Scientist: The target is a bacterial toxin of the PemK/MazF family: MKTVNRGEVWMVDTPAGDKPFVVVSNQQRNRSLDTVLCARITTSPKRPSLPSVVPIEDRSGAVVGRVLCDDVLQLDKGQLLRRTAAFAPREMSRICDGLNAALACT

The starting design is a 91-residue minibinder: SKEEELNKGLSPHDRLVVFLIGMQIRKKAKKNPLVTPKIVEQLINYVYELFKQNPKGSEALEKVKEKKKKATSKEGKAALEILEEIFEESQ

Modelled complex:
């Protein structure tokens, strides 16, 4: 069974084509189950400004993508085609803030 | 692998950034028949090399503009216009 870790970005085969997703589920769940929870990543510029939409910035502050923390899906590990990137822990903290904003878990 | 070679010398964050720029290139290239898969590969390789130079502020965009001025083929100009558009939209 493939190893899938929180913070990894995987390409997923969707009906709309291959799309990137970030794994947001905790490591105990990731190791124990055949599924993971993921948030979709988009490169589309047309998104509302919401605290649950977390920008991915280059070093200059330019936005190259967005994590849609209100678009969380359970995915089978078999749907994860290849790992393409990973977020650092500090970036995952921002994503966690976006998830909290989407779910109102105070 | 080819991807591992391209990522050599990039921070983990920059690897994510250039990957996402690569996705934007592929998306825009589908709409322009002058930008073939071979040209897409060359453009993505160029982006990897550009970010290894640690560009600051508008430096990446300015380098693309200068390279576009020197391009001699309509295919090369079309590819660099895509990249210029991506960098301008991300500001």
């Amino acid at each position: 069974m493939k190893t899938v870790n929180r913070g990894e970005v995987w390409m997923v085969d969707t009906p709309a084509g291959d799309k990137p997703f970030v794994v947001v589920s905790n490591q105990q769940r990731n190791r124990s189950l055949d599924t993971v929870l993921c948030a979709r990543i988009t490169t589309s510029p047309k998104r509302p400004s919401l605290p649950s939409v977390v920008p991915i910035e280059d070093r200059s502050g330019a936005v190259v993508g967005r994590v849609l923390c209100d678009d969380v899906l359970q995915l089978d590990k078999g749907q994860l085609l290849r790992r393409t990137a990973a977020f650092a822990p500090r970036e995952m903290s921002r994503i966690c803030d976006g998830l909290n904003a989407a779910l109102a878990c105070t | 692998s080819k991807e591992e070679e391209l990522n050599k010398g990039l921070s983990p964050h920059d690897r994510l950034v250039v990957f996402l720029i690569g996705m934007q290139i592929r998306k825009k290239a589908k709409k322009n028949p002058l930008v073939t898969p071979k040209i897409v590969e060359q453009l993505i390789n160029y982006v990897y090399e550009l970010f290894k130079q640690n560009p600051k502020g508008s430096e990446a965009l300015e380098k693309v503009k200068e390279k576009k001025k020197k391009a001699t083929s309509k295919e090369g100009k079309a590819a660099l216009e895509i990249l210029e558009e991506i960098f301008e939209e991300s500001q």

How does it sit?

Colleague: Mainly through its second helix. Binder Leu16, Val17, Leu20 and Ile21 cover a hydrophobic patch that includes the target's Ile56, Val64 and Phe87, while Phe19 and Met23 reach toward the target's Met11 and Pro20. Binder His13 hydrogen-bonds to the target's Glu91, and Asp14 forms a salt bridge with the target's Arg59. All structures and outcomes here are computed predictions, so real binding could differ.

Scientist: The first step changes binder Leu20 to Asn and Gln91 to Leu. What happens?

Colleague: The variant is expected to be a much weaker binder, with no reliable pose. Leu20 rests against the target's Thr43, Ile56 and Val64, whereas Gln91 has no lasting contact. Burying a polar amide in that patch is the likelier problem.

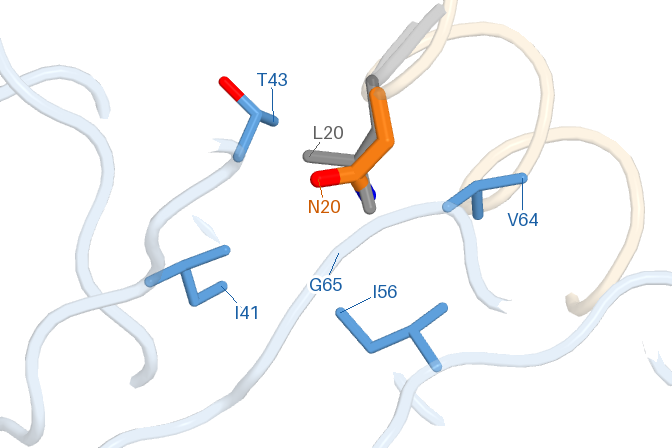
Leu20 to Asn near target Thr43, Ile56 and Val64, with the old side chain gray, the new one orange and target residues blue. Dashes in these pictures mark polar contacts in a single prediction; the text goes by what most predictions agree on, which may be fewer bonds.

Scientist: What about His13 to Tyr, Phe19 to Tyr and Leu20 to Thr?

Colleague: Again, a much weaker binder is expected, and its placement is uncertain. His13's hydrogen bonds, Phe19's packing and Leu20's hydrophobic contacts are all at stake, so no single substitution can be blamed.

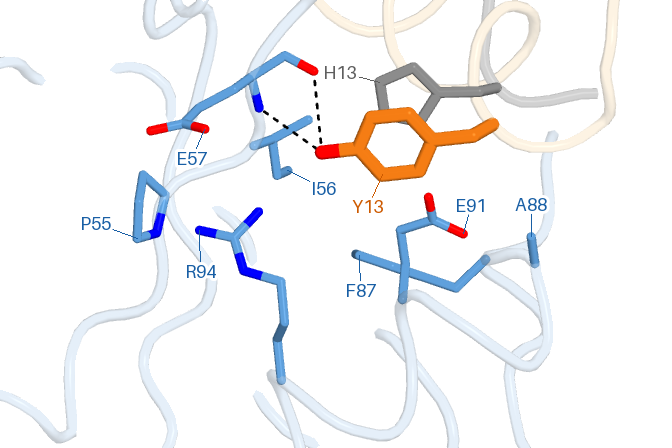
His13 to Tyr near target Glu57, Phe87 and Glu91.

Scientist: And Val17 to Leu with Met23 to Leu?

Colleague: That is expected to be a weaker binder. Position 17 still touches the target's Asp58 and Val64, position 23 still meets its Pro20, and Glu3 gains a salt bridge to its Arg82. The contacts don't explain the decline.

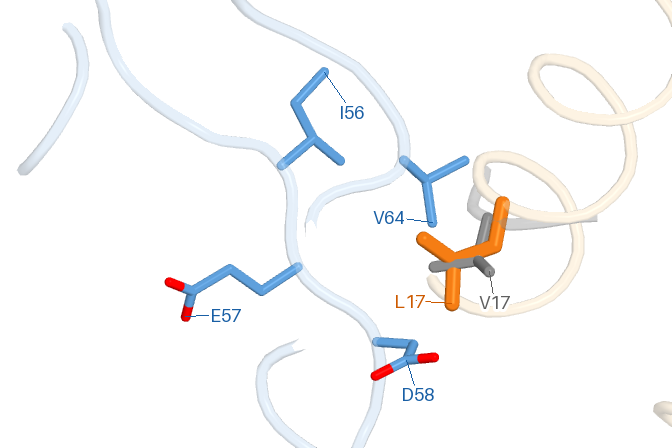
Val17 to Leu near target Asp58 and Val64.

Scientist: Ser11 to Lys, Ile21 to Val and Gln91 to Thr?

Colleague: Expect a much weaker binder. Ser11 only grazes the target's Arg59, and lysine puts a positive charge beside it, so repulsion is plausible. Val21 still reaches the target's Val64, though with one carbon fewer, and position 91 stays uninvolved.

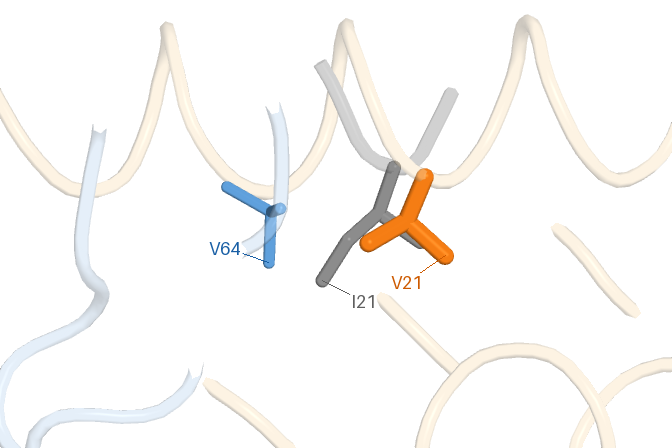
Ile21 to Val beside target Val64.

Scientist: Met23 to Phe with Leu50 to Ile?

Colleague: This is expected to be a stronger binder, and it becomes the incumbent, our best so far. Methionine meets only the target's Pro20, while the broader ring also covers its Met11 and Thr43. That probably helps, although Ile50, away from the interface, arrives with it. Glu3 also pairs with the target's Arg82.

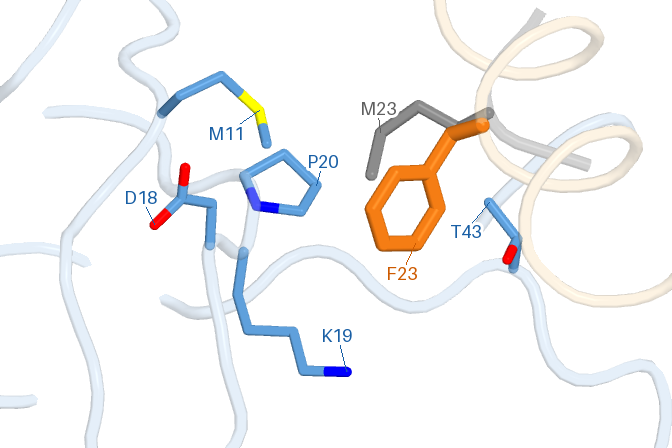
Met23 to Phe near target Met11, Pro20 and Thr43.

Scientist: On that incumbent, what do Glu3 to Asn, Ile21 to Val and Lys56 to Asn do?

Colleague: They give what is expected to be a weaker binder. The salt bridge to the target's Arg82 disappears, and Val21 now scarcely reaches its Val64. Position 56 stays marginal. Both variants with Val21 fall behind, hinting that isoleucine's extra reach matters.

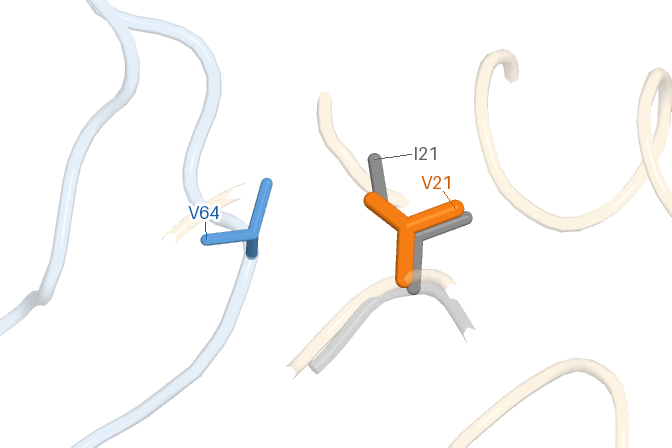
Ile21 to Val next to target Val64.

Scientist: Asn32 to Gln, Tyr48 to Arg and Glu49 to Gln?

Colleague: A stronger binder is expected, so all three carry forward. None holds a contact with the target before or after, so any effect is presumably indirect. Elsewhere, Ser11 gains a hydrogen bond to the target's Arg59, and Phe51 settles against its Asp58.

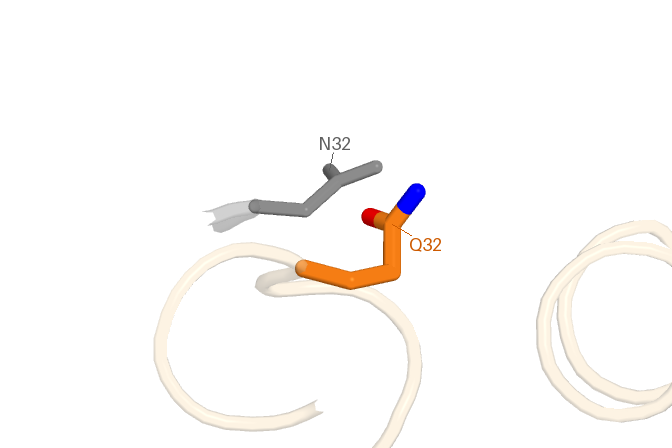
Asn32 to Gln, with no target residue near enough to draw.

Scientist: How about Glu3 to Tyr, Leu16 to Val and Phe51 to Gln?

Colleague: This one is expected to be a weaker binder than the incumbent. Val16 keeps the target's Ala85 and Phe87 but falls short of its Ile56, and Gln51 hardly reaches its Asp58. Tyr3 trades the salt bridge for a hydrogen bond to the backbone of the target's Thr84. The lost packing may outweigh small gains elsewhere.

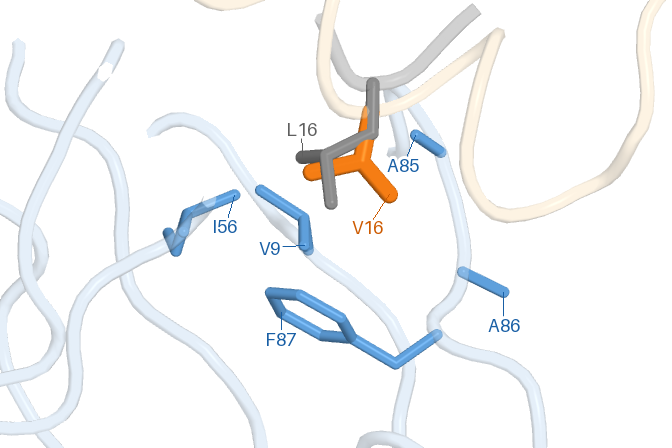
Leu16 to Val near target Ile56, Ala85 and Phe87.

Scientist: His13 to Trp and Asn54 to Pro?

Colleague: The expectation is a weaker binder. Tryptophan adds packing against the target's Ile56 and Phe87 and keeps the bond to its Glu57 backbone, but loses the hydrogen bond to its Glu91. Pro54 touches the target's Arg59 without hydrogen-bonding as asparagine does. Extra bulk apparently doesn't repay those polar contacts.

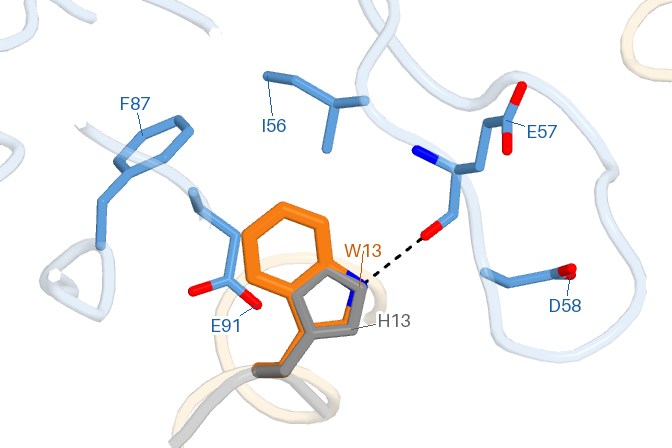
His13 to Trp near target Ile56, Glu57, Phe87 and Glu91.

Scientist: Val17 to Lys with Lys27 to Ser?

Colleague: That pair is expected to make a much weaker binder, without a dependable pose. Lys27 only brushes the target's Thr43, but Val17 fits against its Asp58 and Val64. With leucine also in a weaker variant, position 17 may need a compact side chain.

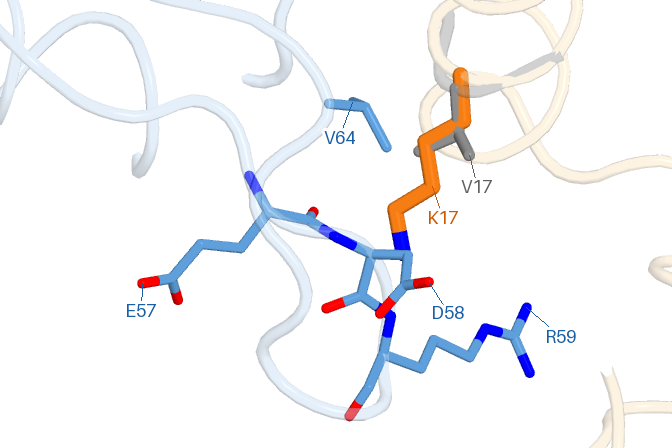
Val17 to Lys, laid onto the incumbent's pose, near target Asp58, Arg59 and Val64.

Scientist: Pro12 to Arg, Leu20 to Tyr and Ser90 to Ala?

Colleague: Here too a much weaker binder is expected, with no convincing placement. Pro12 is peripheral, and Ser90 bonds to the target's Val63 through backbone atoms that alanine retains. I suspect Tyr20 is too bulky for leucine's site.

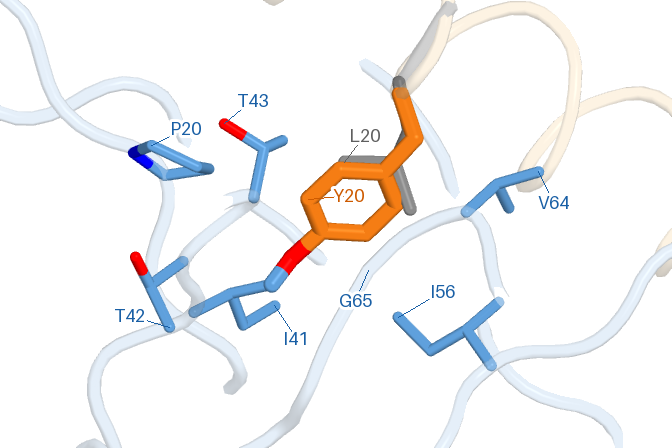
Leu20 to Tyr near target Ile41, Thr43, Ile56 and Val64.

Scientist: Glu3 to Gln, Pro12 to Lys and Phe19 to Ser?

Colleague: It is expected to be an about equally strong binder, and the incumbent stays. The salt bridge to the target's Arg82 goes, as does Phe19's packing on its Met11, Pro20 and Thr84. Lys12, however, lies against its Ala86 and Ala88, which may compensate. Neither that bridge nor the ring seems indispensable.

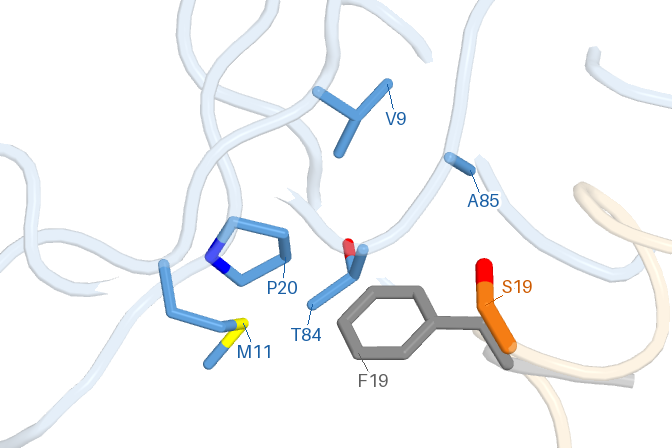
Phe19 to Ser near target Met11, Pro20, Thr84 and Ala85.

Scientist: Asp14 to Glu and Lys27 to Leu?

Colleague: Expect a much weaker binder. The pose shifts, Glu14 fails to keep aspartate's salt bridge with the target's Arg59, and Leu27 loses even the light touch on its Thr43. The charge at 14 is unchanged, so side-chain length may matter.

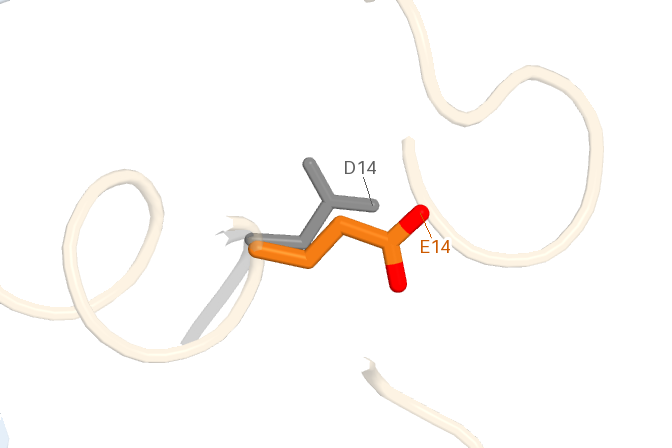
Asp14 to Glu, with the old binder laid onto the new pose and no target residue near enough to draw.

Scientist: Phe19 to Asp with Phe23 to Tyr?

Colleague: The result is expected to be a much weaker binder. Tyr23 keeps phenylalanine's partners, but Asp19 retains only the target's Thr84, and Leu20 loses its contact with the target's Thr43. Since serine at 19 can be accommodated, I suspect the charge beside nonpolar surface, or the new hydroxyl at 23.

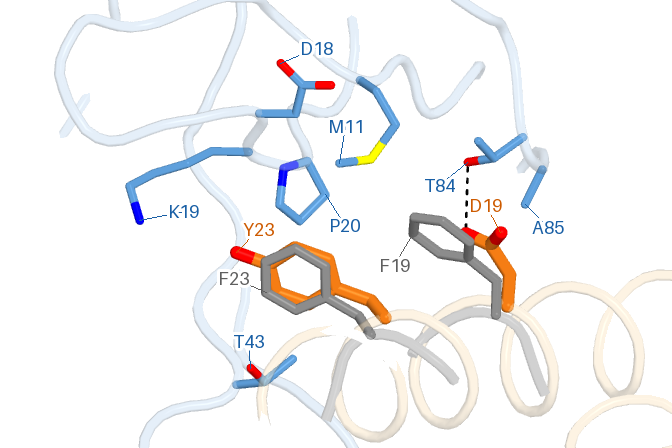
Phe19 to Asp and Phe23 to Tyr near target Met11, Pro20, Thr43 and Thr84.

Scientist: Asp14 to Ile, Leu16 to Gly and Phe51 to Gly?

Colleague: A much weaker binder is expected, and no trustworthy pose emerges. These remove the charge that pairs with the target's Arg59 and two packing side chains. Glycines may also loosen both helices involved.

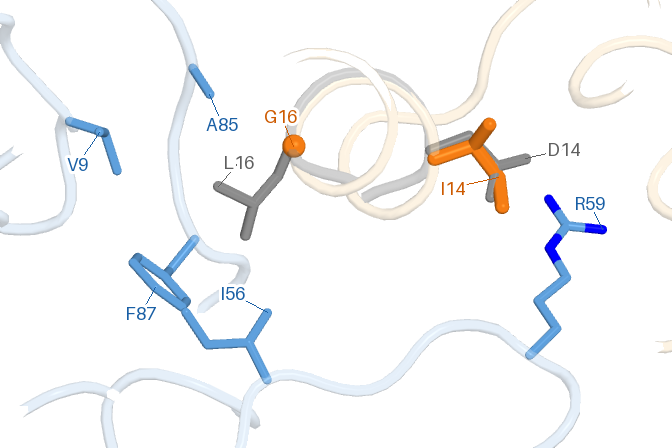
Asp14 to Ile and Leu16 to Gly, laid onto the incumbent's pose, near target Ile56, Arg59 and Phe87.

Scientist: Asp14 to Thr and Ser90 to Thr?

Colleague: This is also expected to be a much weaker binder. Thr90 keeps its backbone bond and adds packing on the target's Val63 and Val64, but neutral Thr14 only skims its Arg59. The missing salt bridge is the likely cost, consistent with the other replacements of Asp14.

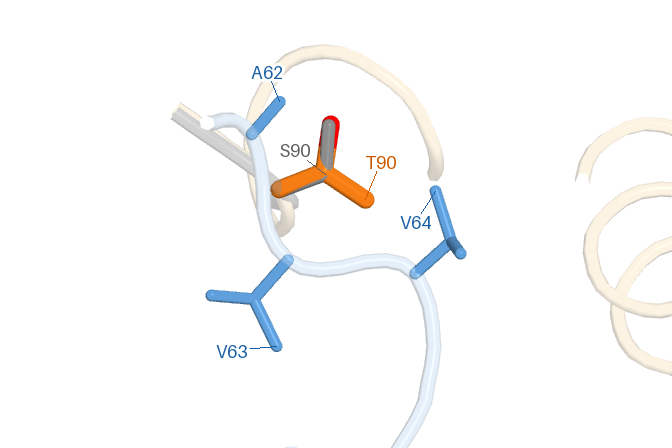
Ser90 to Thr near target Ala62, Val63 and Val64.

Scientist: Phe19 to Trp and Ser90 to Ile?

Colleague: Together they are expected to give a weaker binder. Trp19 keeps the same partners and Ile90 adds packing around the target's Val63, yet Leu16 loses the target's Ala85 and Leu20 its Thr43. The larger side chains may nudge the central helix out of place.

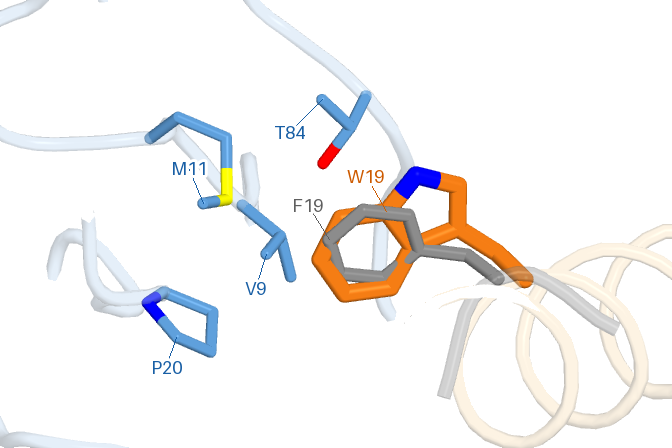
Phe19 to Trp near target Val9, Met11, Pro20 and Thr84.

Scientist: Pro12 to Ile and Gln49 to Glu?

Colleague: We expect a stronger binder, and it becomes the incumbent. Proline hardly meets the target's Ala86, whereas isoleucine rests against it, and Phe19 gains the target's Ala85. Glu49 restores the starting residue and makes no steady contact. Better nonpolar coverage is a plausible cause, though Ile12 isn't tested alone.

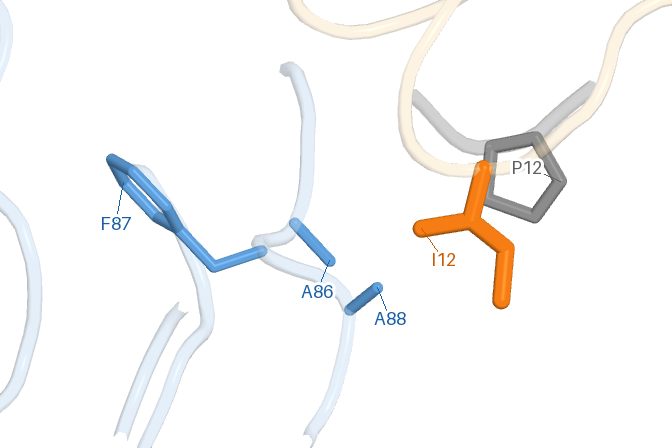
Pro12 to Ile near target Ala86, Phe87 and Ala88.

Scientist: Leu16 to Val with Phe19 to Arg?

Colleague: That is expected to be a much weaker binder, lacking a credible pose. It shortens the side chain that reaches the target's Ile56 and replaces the ring beside its Met11 and Pro20 with a charge. Both changes echo earlier setbacks, and either could contribute.

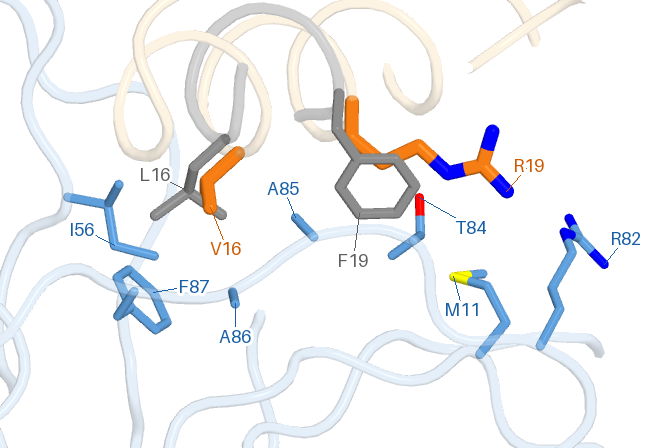
Leu16 to Val and Phe19 to Arg near target Met11, Ile56, Thr84 and Phe87.

Scientist: Which design comes out best?

Colleague: The one carrying Pro12 to Ile, Met23 to Phe, Asn32 to Gln, Tyr48 to Arg and Leu50 to Ile. It is expected to be a much stronger binder than the start, with a confidently predicted interface. Its sequence is: SKEEELNKGLSIHDRLVVFLIGFQIRKKAKKQPLVTPKIVEQLINYVREIFKQNPKGSEALEKVKEKKKKATSKEGKAALEILEEIFEESQ

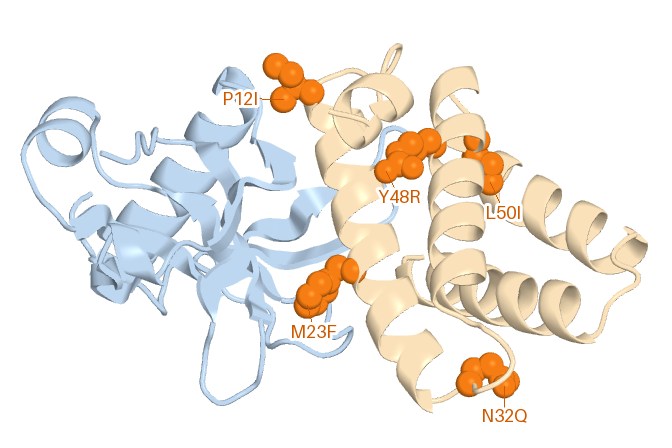
The whole final complex, with the target pale blue, the binder pale orange and side chains that differ from the start as orange spheres.

Scientist: So what does this target want from a binder?

Colleague: The predictions favor a helix with closely fitted nonpolar side chains: Leu16, Val17, Leu20 and Ile21 over the target's Ile56, Val64 and Phe87, Phe23 across its Met11, Pro20 and Thr43, and Ile12 against its Ala86. Around these, they favor Asp14 paired with the target's Arg59 and His13 bonded to its Glu57 backbone and Glu91. Position 19 suits phenylalanine, though serine passes in one combination.

They disfavor polar or bulky replacements for Leu20, shorter side chains at 16 and 21, longer ones at 17, charges at 19, a positive charge at 11 and replacing Asp14. Since substitutions come in groups, these preferences are inferences, but added contacts seem to help only when the central packing and polar anchors stay intact.